Q: What surface does the binder cover on this target, a cupin domain-containing protein from Trebonia sp.?

A: The binder, a nanobody, lies across several strands and their neighbouring loops, mainly using CDR2 and CDR3. All structures and outcomes here are computed, and none is measured.

Q: The target sequence is MSGRAVLCDGEGIQSGLSRFTEVTGPVQWTLPGRETFLVLEGAARIEIDDGQVLELTAGDIASLPAGARTTWYLTTPFKEFWVIASAA

The starting nanobody, numbered sequentially along its chain, is QVQLQESGGGLVQAGGSLRLTCALSERTISSYVMGWFRQPPGKEREFVASLFRGGSITHYTDSVKGRFTISRDNAENTLYLQMNSLKTEDTAVYYCAATDFKGGDSAQLYDYWGQGTQVTVSS

Co-folded model of the target and the binder:
């Protein structure tokens, strides 16, 4: 992971920017809350534990539900803007 | 710069309990997503538990759910892992981790790591 900025953090909502330049394997990510994100650079193949697969490139927006177990295969450099809304 | 120091490891019999402690320096613990990871002998480091910065959202790996509890004390700037009903399979070096970012169950999403504390569960 090469860089990030947290842009909003309060009241169960967090948002920010992430940039990944050197990732040598898939990233495991179990969502602590609903995550909505925009791919800004690169691509991601996301495998979700319910069998769904998302294939996303720059300009794509997706939203993943709280509790989903996901595996992200990134084409780097990968950049995203994301928002995570956590249930109380 | 965040520094993390684990303590509380040791030798314990199966069925026993231990409480691990991770002390943070320089920064306020409630600003971070905190995690516990472990590395069993001869295996890769694996996720154990995480606590998100609001303090109410937790995640546990399936094998420890119901036996381990992650918590923190903001006044003492300290993270805890209460480990009950310990099994020999819980033997590992346990690591505390922190990030002001996403964290969760992915080691790649944590920026700061402790040096580890050994937990050995004997039969």
């Amino acid at each position: 992971m090469s860089g990030r900025a947290v842009l909003c953090d309060g009241e169960g909502i967090q948002s920010g920017l992430s940039r990944f330049t050197e990732v040598t394997g898939p990233v495991q990510w179990t969502l602590p809350g609903r995550e909505t994100f925009l791919v800004l650079e690169g691509a991601a193949r996301i495998e979700i534990d319910d069998g769904q697969v998302l294939e996303l490139t720059a300009g794509d927006i997706a939203s993943l539900p709280a509790g989903a177990r996901t595996t992200w295969y990134l084409t780097t450099p990968f950049k995203e803007f994301w928002v995570i809304a956590s249930a109380a | 710069q965040v520094q993390l120091q684990e303590s509380g490891g040791g030798l314990v019999q199966a069925g026993g309990s231990l409480r691990l402690t991770c002390a943070l320096s320089e920064r306020t613990i409630s600003s971070y997503v905190m995690g516990w990871f472990r590395q069993p002998p001869g295996k890769e480091r694996e996720f154990v538990a995480s606590l998100f910065r609001g303090g109410s959202i937790t995640h546990y790996t399936d094998s420890v759910k119901g036996r381990f509890t992650i918590s923190r004390d903001n006044a003492e700037n300290t993270l805890y892992l209460q480990m009950n009903s310990l099994k020999t399979e819980d033997t590992a070096v346990y690591y505390c981790a922190a990030t002001d970012f996403k964290g969760g169950d992915s080691a790649q999403l944590y920026d700061y790591w402790g040096q580890g504390t050994q937990v050995t569960v004997s039969s």

What do the binder mutations H59->S, D105->N and D111->W do together?

A: The mutant scores below the starting design. In CDR2, H59 rests against target T30 and P32. In CDR3, D105 hydrogen-bonds to target T30 and D111 forms a salt bridge with target R4. The mutant cannot be placed reliably, so no single mutation can be blamed.

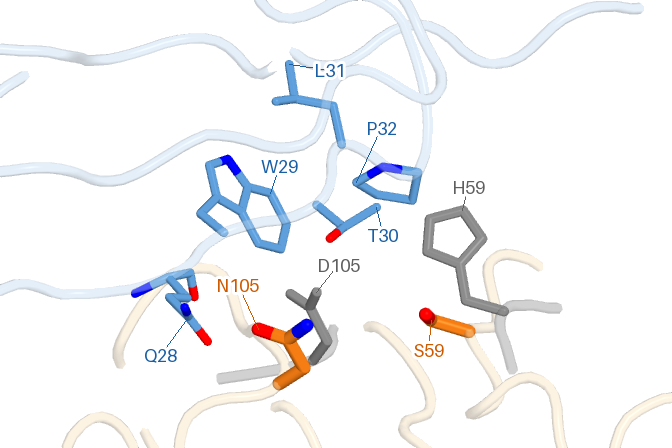
D105->N and H59->S near target T30 and P32, with old side chains gray, new ones orange and target residues blue. The close-ups each come from a single predicted structure, whose polar contacts are dashed; some don't hold up in repeat predictions, and the text doesn't count them.

Q: What about F52->W and I57->T in CDR2, with T99->S in CDR3?

A: Predicted affinity rises. F52 touches only target P32, while the larger W52 also reaches Q14 and I84 and hydrogen-bonds to S86. T57 keeps isoleucine's contact with target P32 but drops S86, and position 99 loses a faint contact with target R4. The broader ring plausibly helps, though the three share the credit. This mutant becomes the parent, the design that new mutations are made on and compared with.

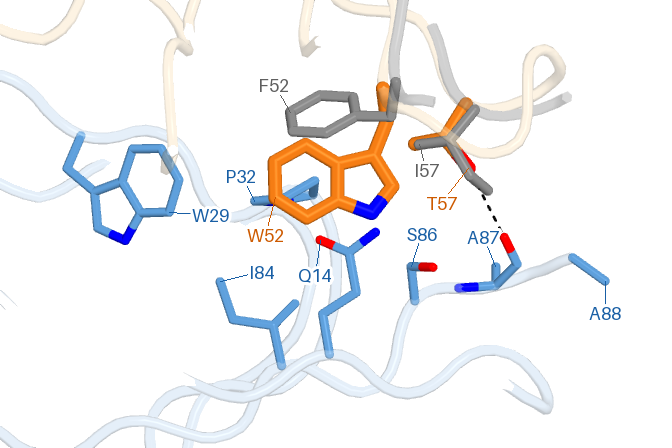
F52->W and I57->T beside target Q14, P32, I84 and S86.

Q: And Q108->N in CDR3?

A: It is predicted to be very harmful. Q108 hydrogen-bonds to the backbone of target T24, and the mutant has no dependable binding mode. Asparagine offers the same amide on a shorter arm, so reach may matter.

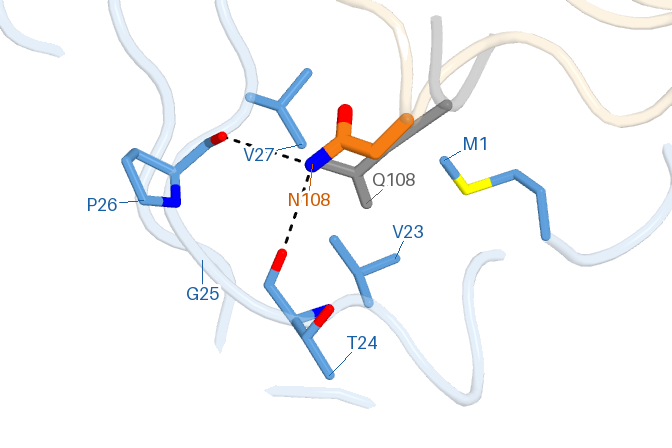
Q108->N by target T24, G25 and P26.

Q: How does W52->L fare?

A: It scores far below the parent. No trustworthy complex emerges, but leucine probably cannot span target Q14, P32 and I84, and its side chain cannot hydrogen-bond to S86.

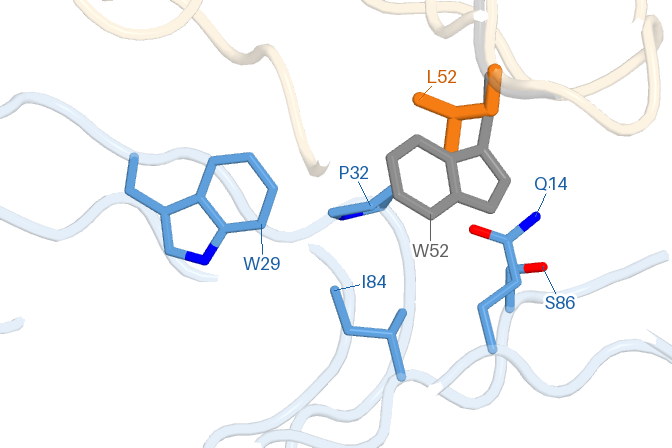
W52->L, laid onto the parent's pose, near target Q14, P32, I84 and S86.

Q: What does T57->D do?

A: Predicted affinity falls. Aspartate trades threonine's contact with target P32 for a hydrogen bond to target S86, while binder W52 loses its own bond to that serine. A charged group may be a poor neighbour for the nonpolar proline ring.

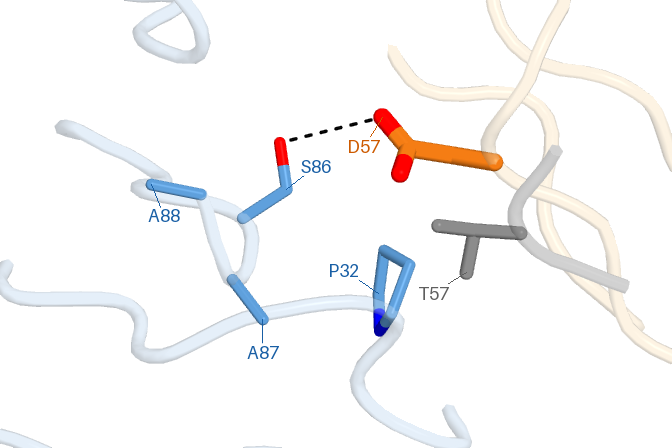
T57->D beside target P32 and S86.

Q: And F101->N in CDR3?

A: The mutant is superior by the score and becomes the parent. F101 lies against target R4, S18 and W82. Asparagine still touches R4 and S18, and hydrogen-bonds to S18, W82 and the L17 backbone. These polar partners seem better served by an amide than by a phenyl ring. Binder D105 and Q108 also gain hydrogen bonds, although W52 and L109 each give up an interaction.

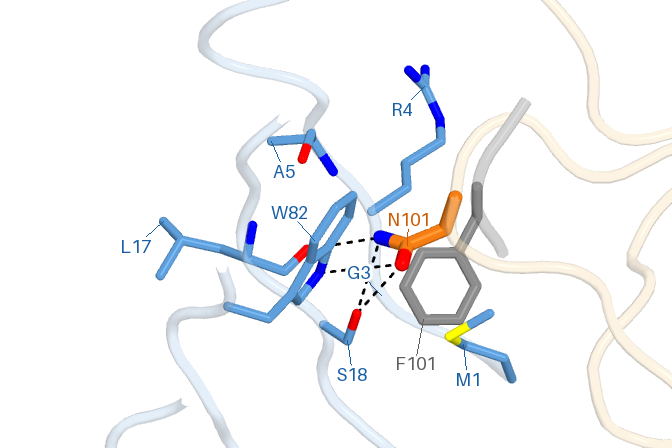
F101->N among target R4, L17, S18 and W82.

Q: What happens with W52->V?

A: Predicted affinity falls sharply. In this parent, tryptophan covers target Q14, P32, I84, A87 and A88, whereas valine reaches only P32. Binder N101 also loses its bonds to target L17 and W82, suggesting that the disturbance spreads to CDR3.

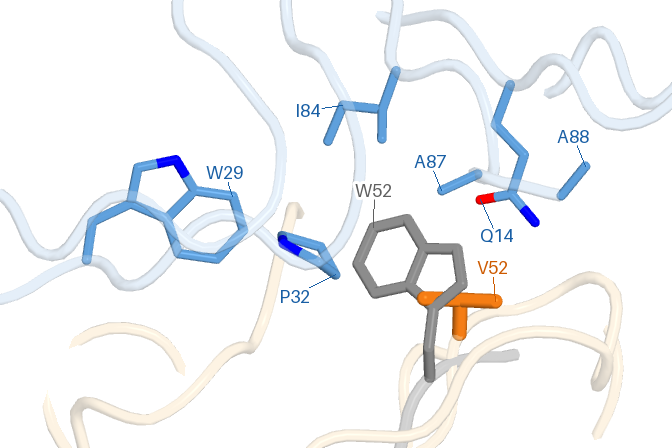
W52->V near target Q14, P32, I84, A87 and A88.

Q: How about S106->D in CDR3?

A: It is predicted to be helpful, and it carries forward. Like serine, aspartate touches target Q28 and hydrogen-bonds to its backbone, but it also meets V27. That closer fit along the strand may outweigh binder Q108's lost interactions with target V23 and G25. No new salt bridge appears.

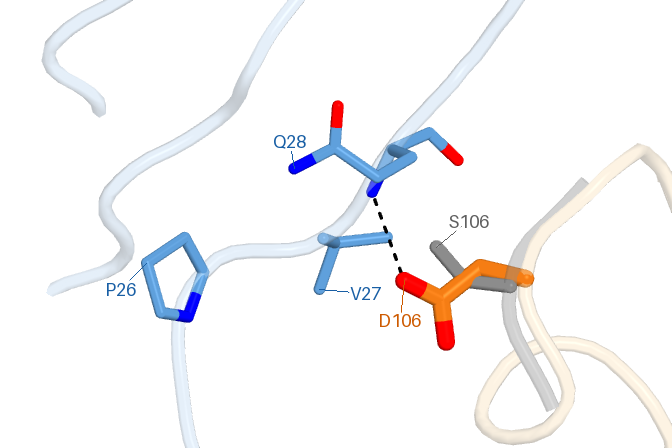
S106->D alongside target V27 and Q28.

Q: What of S56->R in CDR2, with G104->T and D111->R in CDR3?

A: The mutant is inferior by the score. Position 56 only grazes target A88 either way, and position 111 loses a slight contact with target M1. T104 presses on target W29, which glycine merely brushes, and bonds to the T30 backbone. However, binder K102, D105 and Q108 lose interactions with target I84, T30 and T24, respectively. The loop may be displaced, but the cause is not isolated.

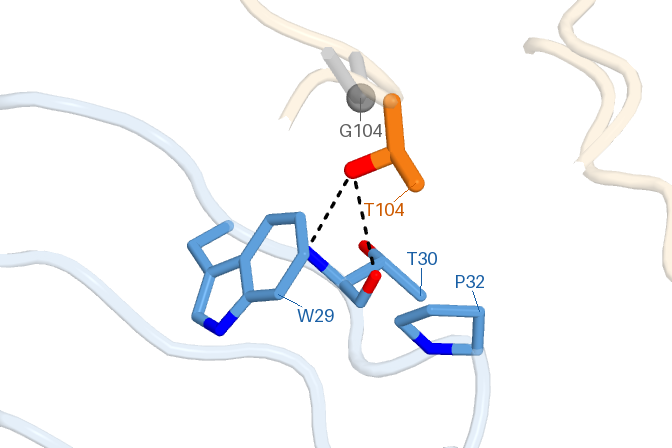
G104->T beside target W29 and T30.

Q: And W52->S?

A: This scores far below the parent. Tryptophan's contacts with target Q14, P32, I84 and S86 vanish, and serine finds no lasting partner. A small hydroxyl apparently cannot stand in for the ring.

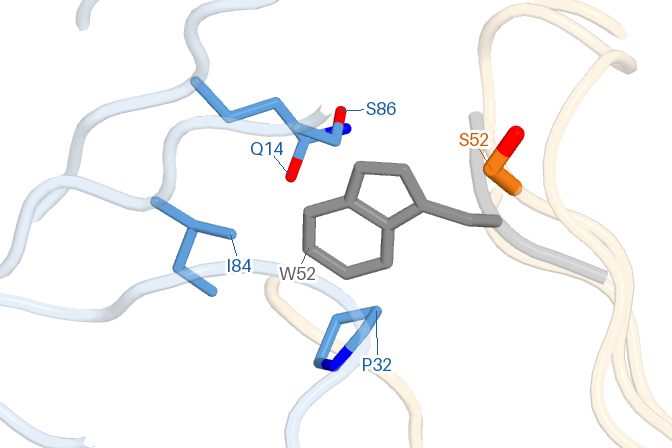
W52->S near target Q14, P32, I84 and S86.

Q: What do W52->M, K102->H and D105->Y do together?

A: Predicted affinity falls steeply, and the mutant's position on the target is uncertain. Besides removing the W52 ring and D105's bonds to target T30, it replaces CDR3's K102, which lies along target W29, W82 and I84 and forms salt bridges with E35 and E80. Histidine, shorter and mostly neutral, is unlikely to do that job, though its share of the loss is unknown.

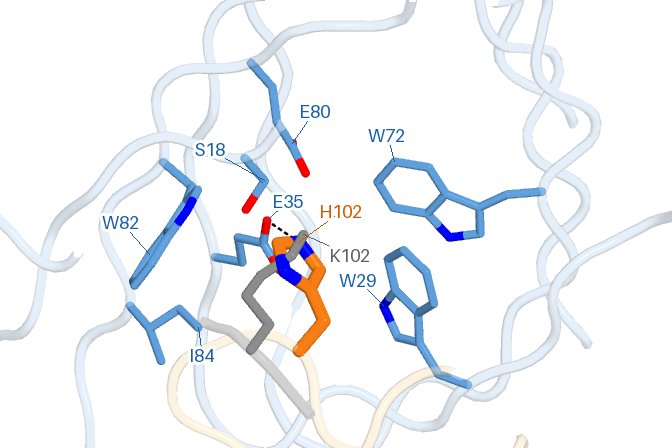
K102->H among target W29, E35, E80, W82 and I84.

Q: How does D106->L compare?

A: It is far inferior by the score. Aspartate touches target V27 and bonds to the Q28 backbone, while the leucine mutant yields no reliable complex. The two side chains are similar in shape, so polarity probably matters here.

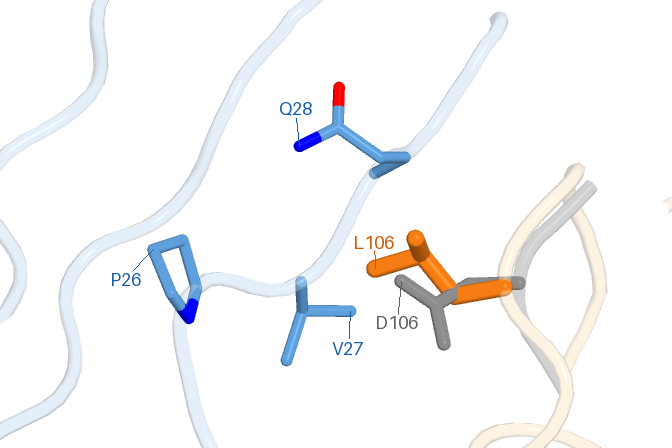
D106->L, laid onto the parent's pose, near target V27 and Q28.

Q: And N101->Y?

A: It is predicted to be harmful. Tyrosine keeps a contact with target M1 and adds R4, but loses asparagine's hydrogen bonds to L17, S18 and W82. As with phenylalanine, a ring seems to suit this site less well than a compact amide.

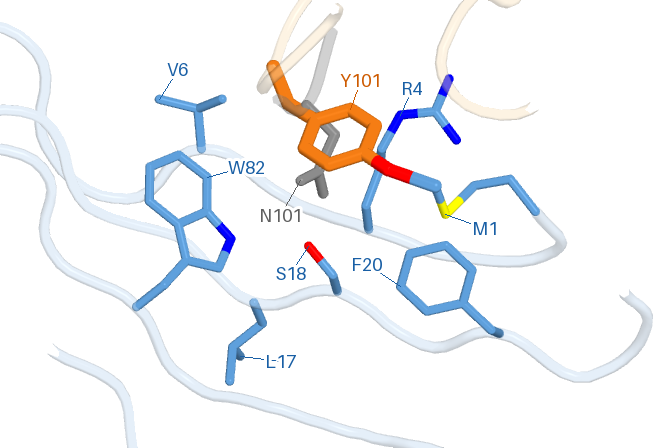
N101->Y among target M1, R4, L17, S18 and W82.

Q: What about L109->I in CDR3?

A: The mutant scores below the parent. Leucine nestles against target M1, F20 and V27, and isoleucine misses V27. Both are hydrophobic and equal in size, so the position of the branch probably makes the difference.

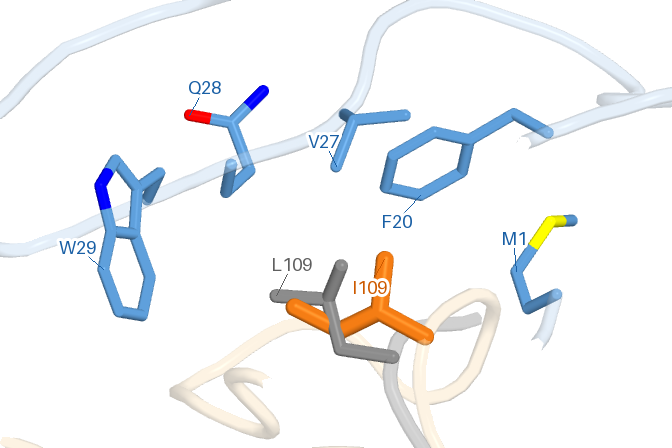
L109->I near target M1, F20 and V27.

Q: And T57->W, S99->G and N101->Y together?

A: Predicted affinity falls a long way. W57 touches target L31 and P32 but lacks the bonds T57 makes to the A88 backbone in this parent. G99 loses a marginal contact with target M1, and Y101 touches only target R4, without the amide's bonds. Since N101->Y alone costs less, the other mutations probably add to the damage.

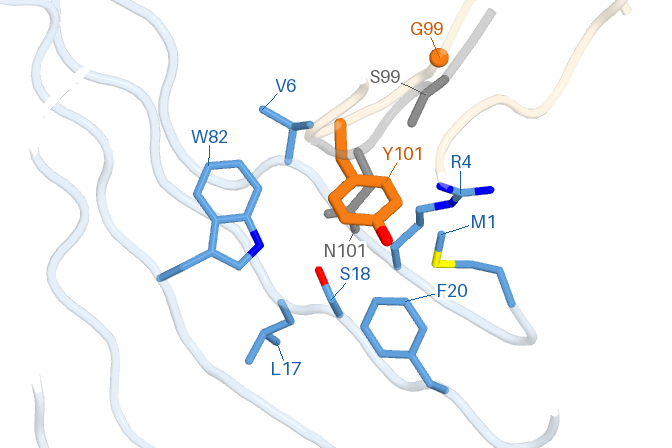
N101->Y and S99->G near target M1, R4, L17, S18 and W82.

Q: What does D106->T do?

A: It is predicted to be strongly harmful. Threonine keeps the hydrogen bond to the target Q28 backbone but loses the snug fit against V27 and Q28, and binder Q108 loses its bond to target P26. Since serine is tolerated, threonine's branching close to the backbone may be the problem.

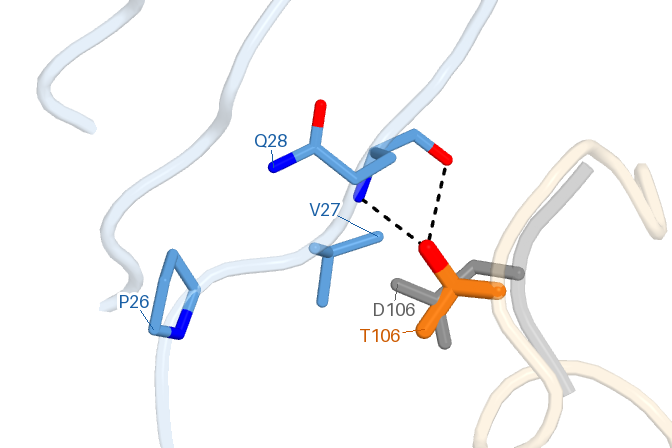
D106->T beside target P26, V27 and Q28.

Q: And D105->S?

A: The mutant scores far below the parent. D105 touches target Q28 and T30, bonding to both the side chain and backbone of T30. The mutant has no well-defined placement, but serine may be too short to replace that carboxylate.

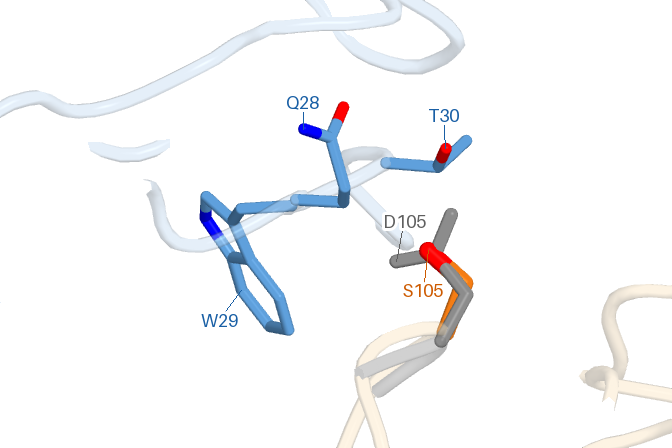
D105->S near target Q28, W29 and T30.

Q: Which design is best overall?

A: The one carrying F52->W, I57->T, T99->S, F101->N and S106->D. It scores far above the start, with moderate confidence in its predicted interface. Its sequence is QVQLQESGGGLVQAGGSLRLTCALSERTISSYVMGWFRQPPGKEREFVASLWRGGSTTHYTDSVKGRFTISRDNAENTLYLQMNSLKTEDTAVYYCAASDNKGGDDAQLYDYWGQGTQVTVSS

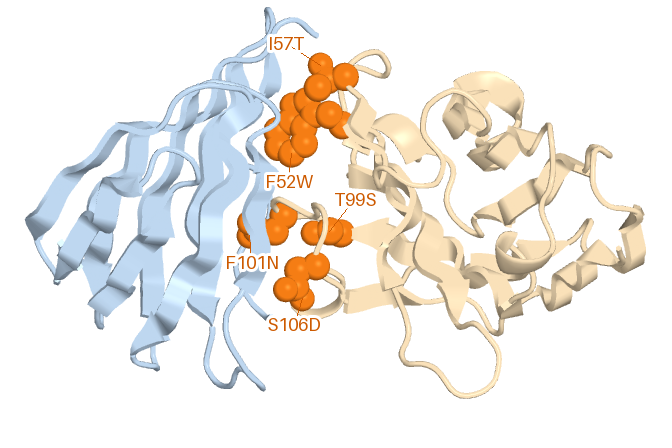
The whole final complex, with the target pale blue, the binder pale orange and side chains that differ from the start as orange spheres.

Q: What does this target want from a binder?

A: In CDR2, the predictions favor a large aromatic at 52, with tryptophan spanning target Q14, P32 and I84, and threonine over aspartate at 57.

In CDR3, they favor a compact amide at 101 for target L17, S18 and W82, and aspartates at 105 and 106 along the target strand from V27 to T30. Glutamine at 108 reaches the target's T24 loop, and leucine at 109 fits against M1, F20 and V27. K102 pairs with target E35 and E80 and looks worth keeping, though it is never changed alone.

They disfavor small or aliphatic residues at 52, rings at 101, shorter side chains at 105 and 108, leucine or threonine at 106, and isoleucine at 109.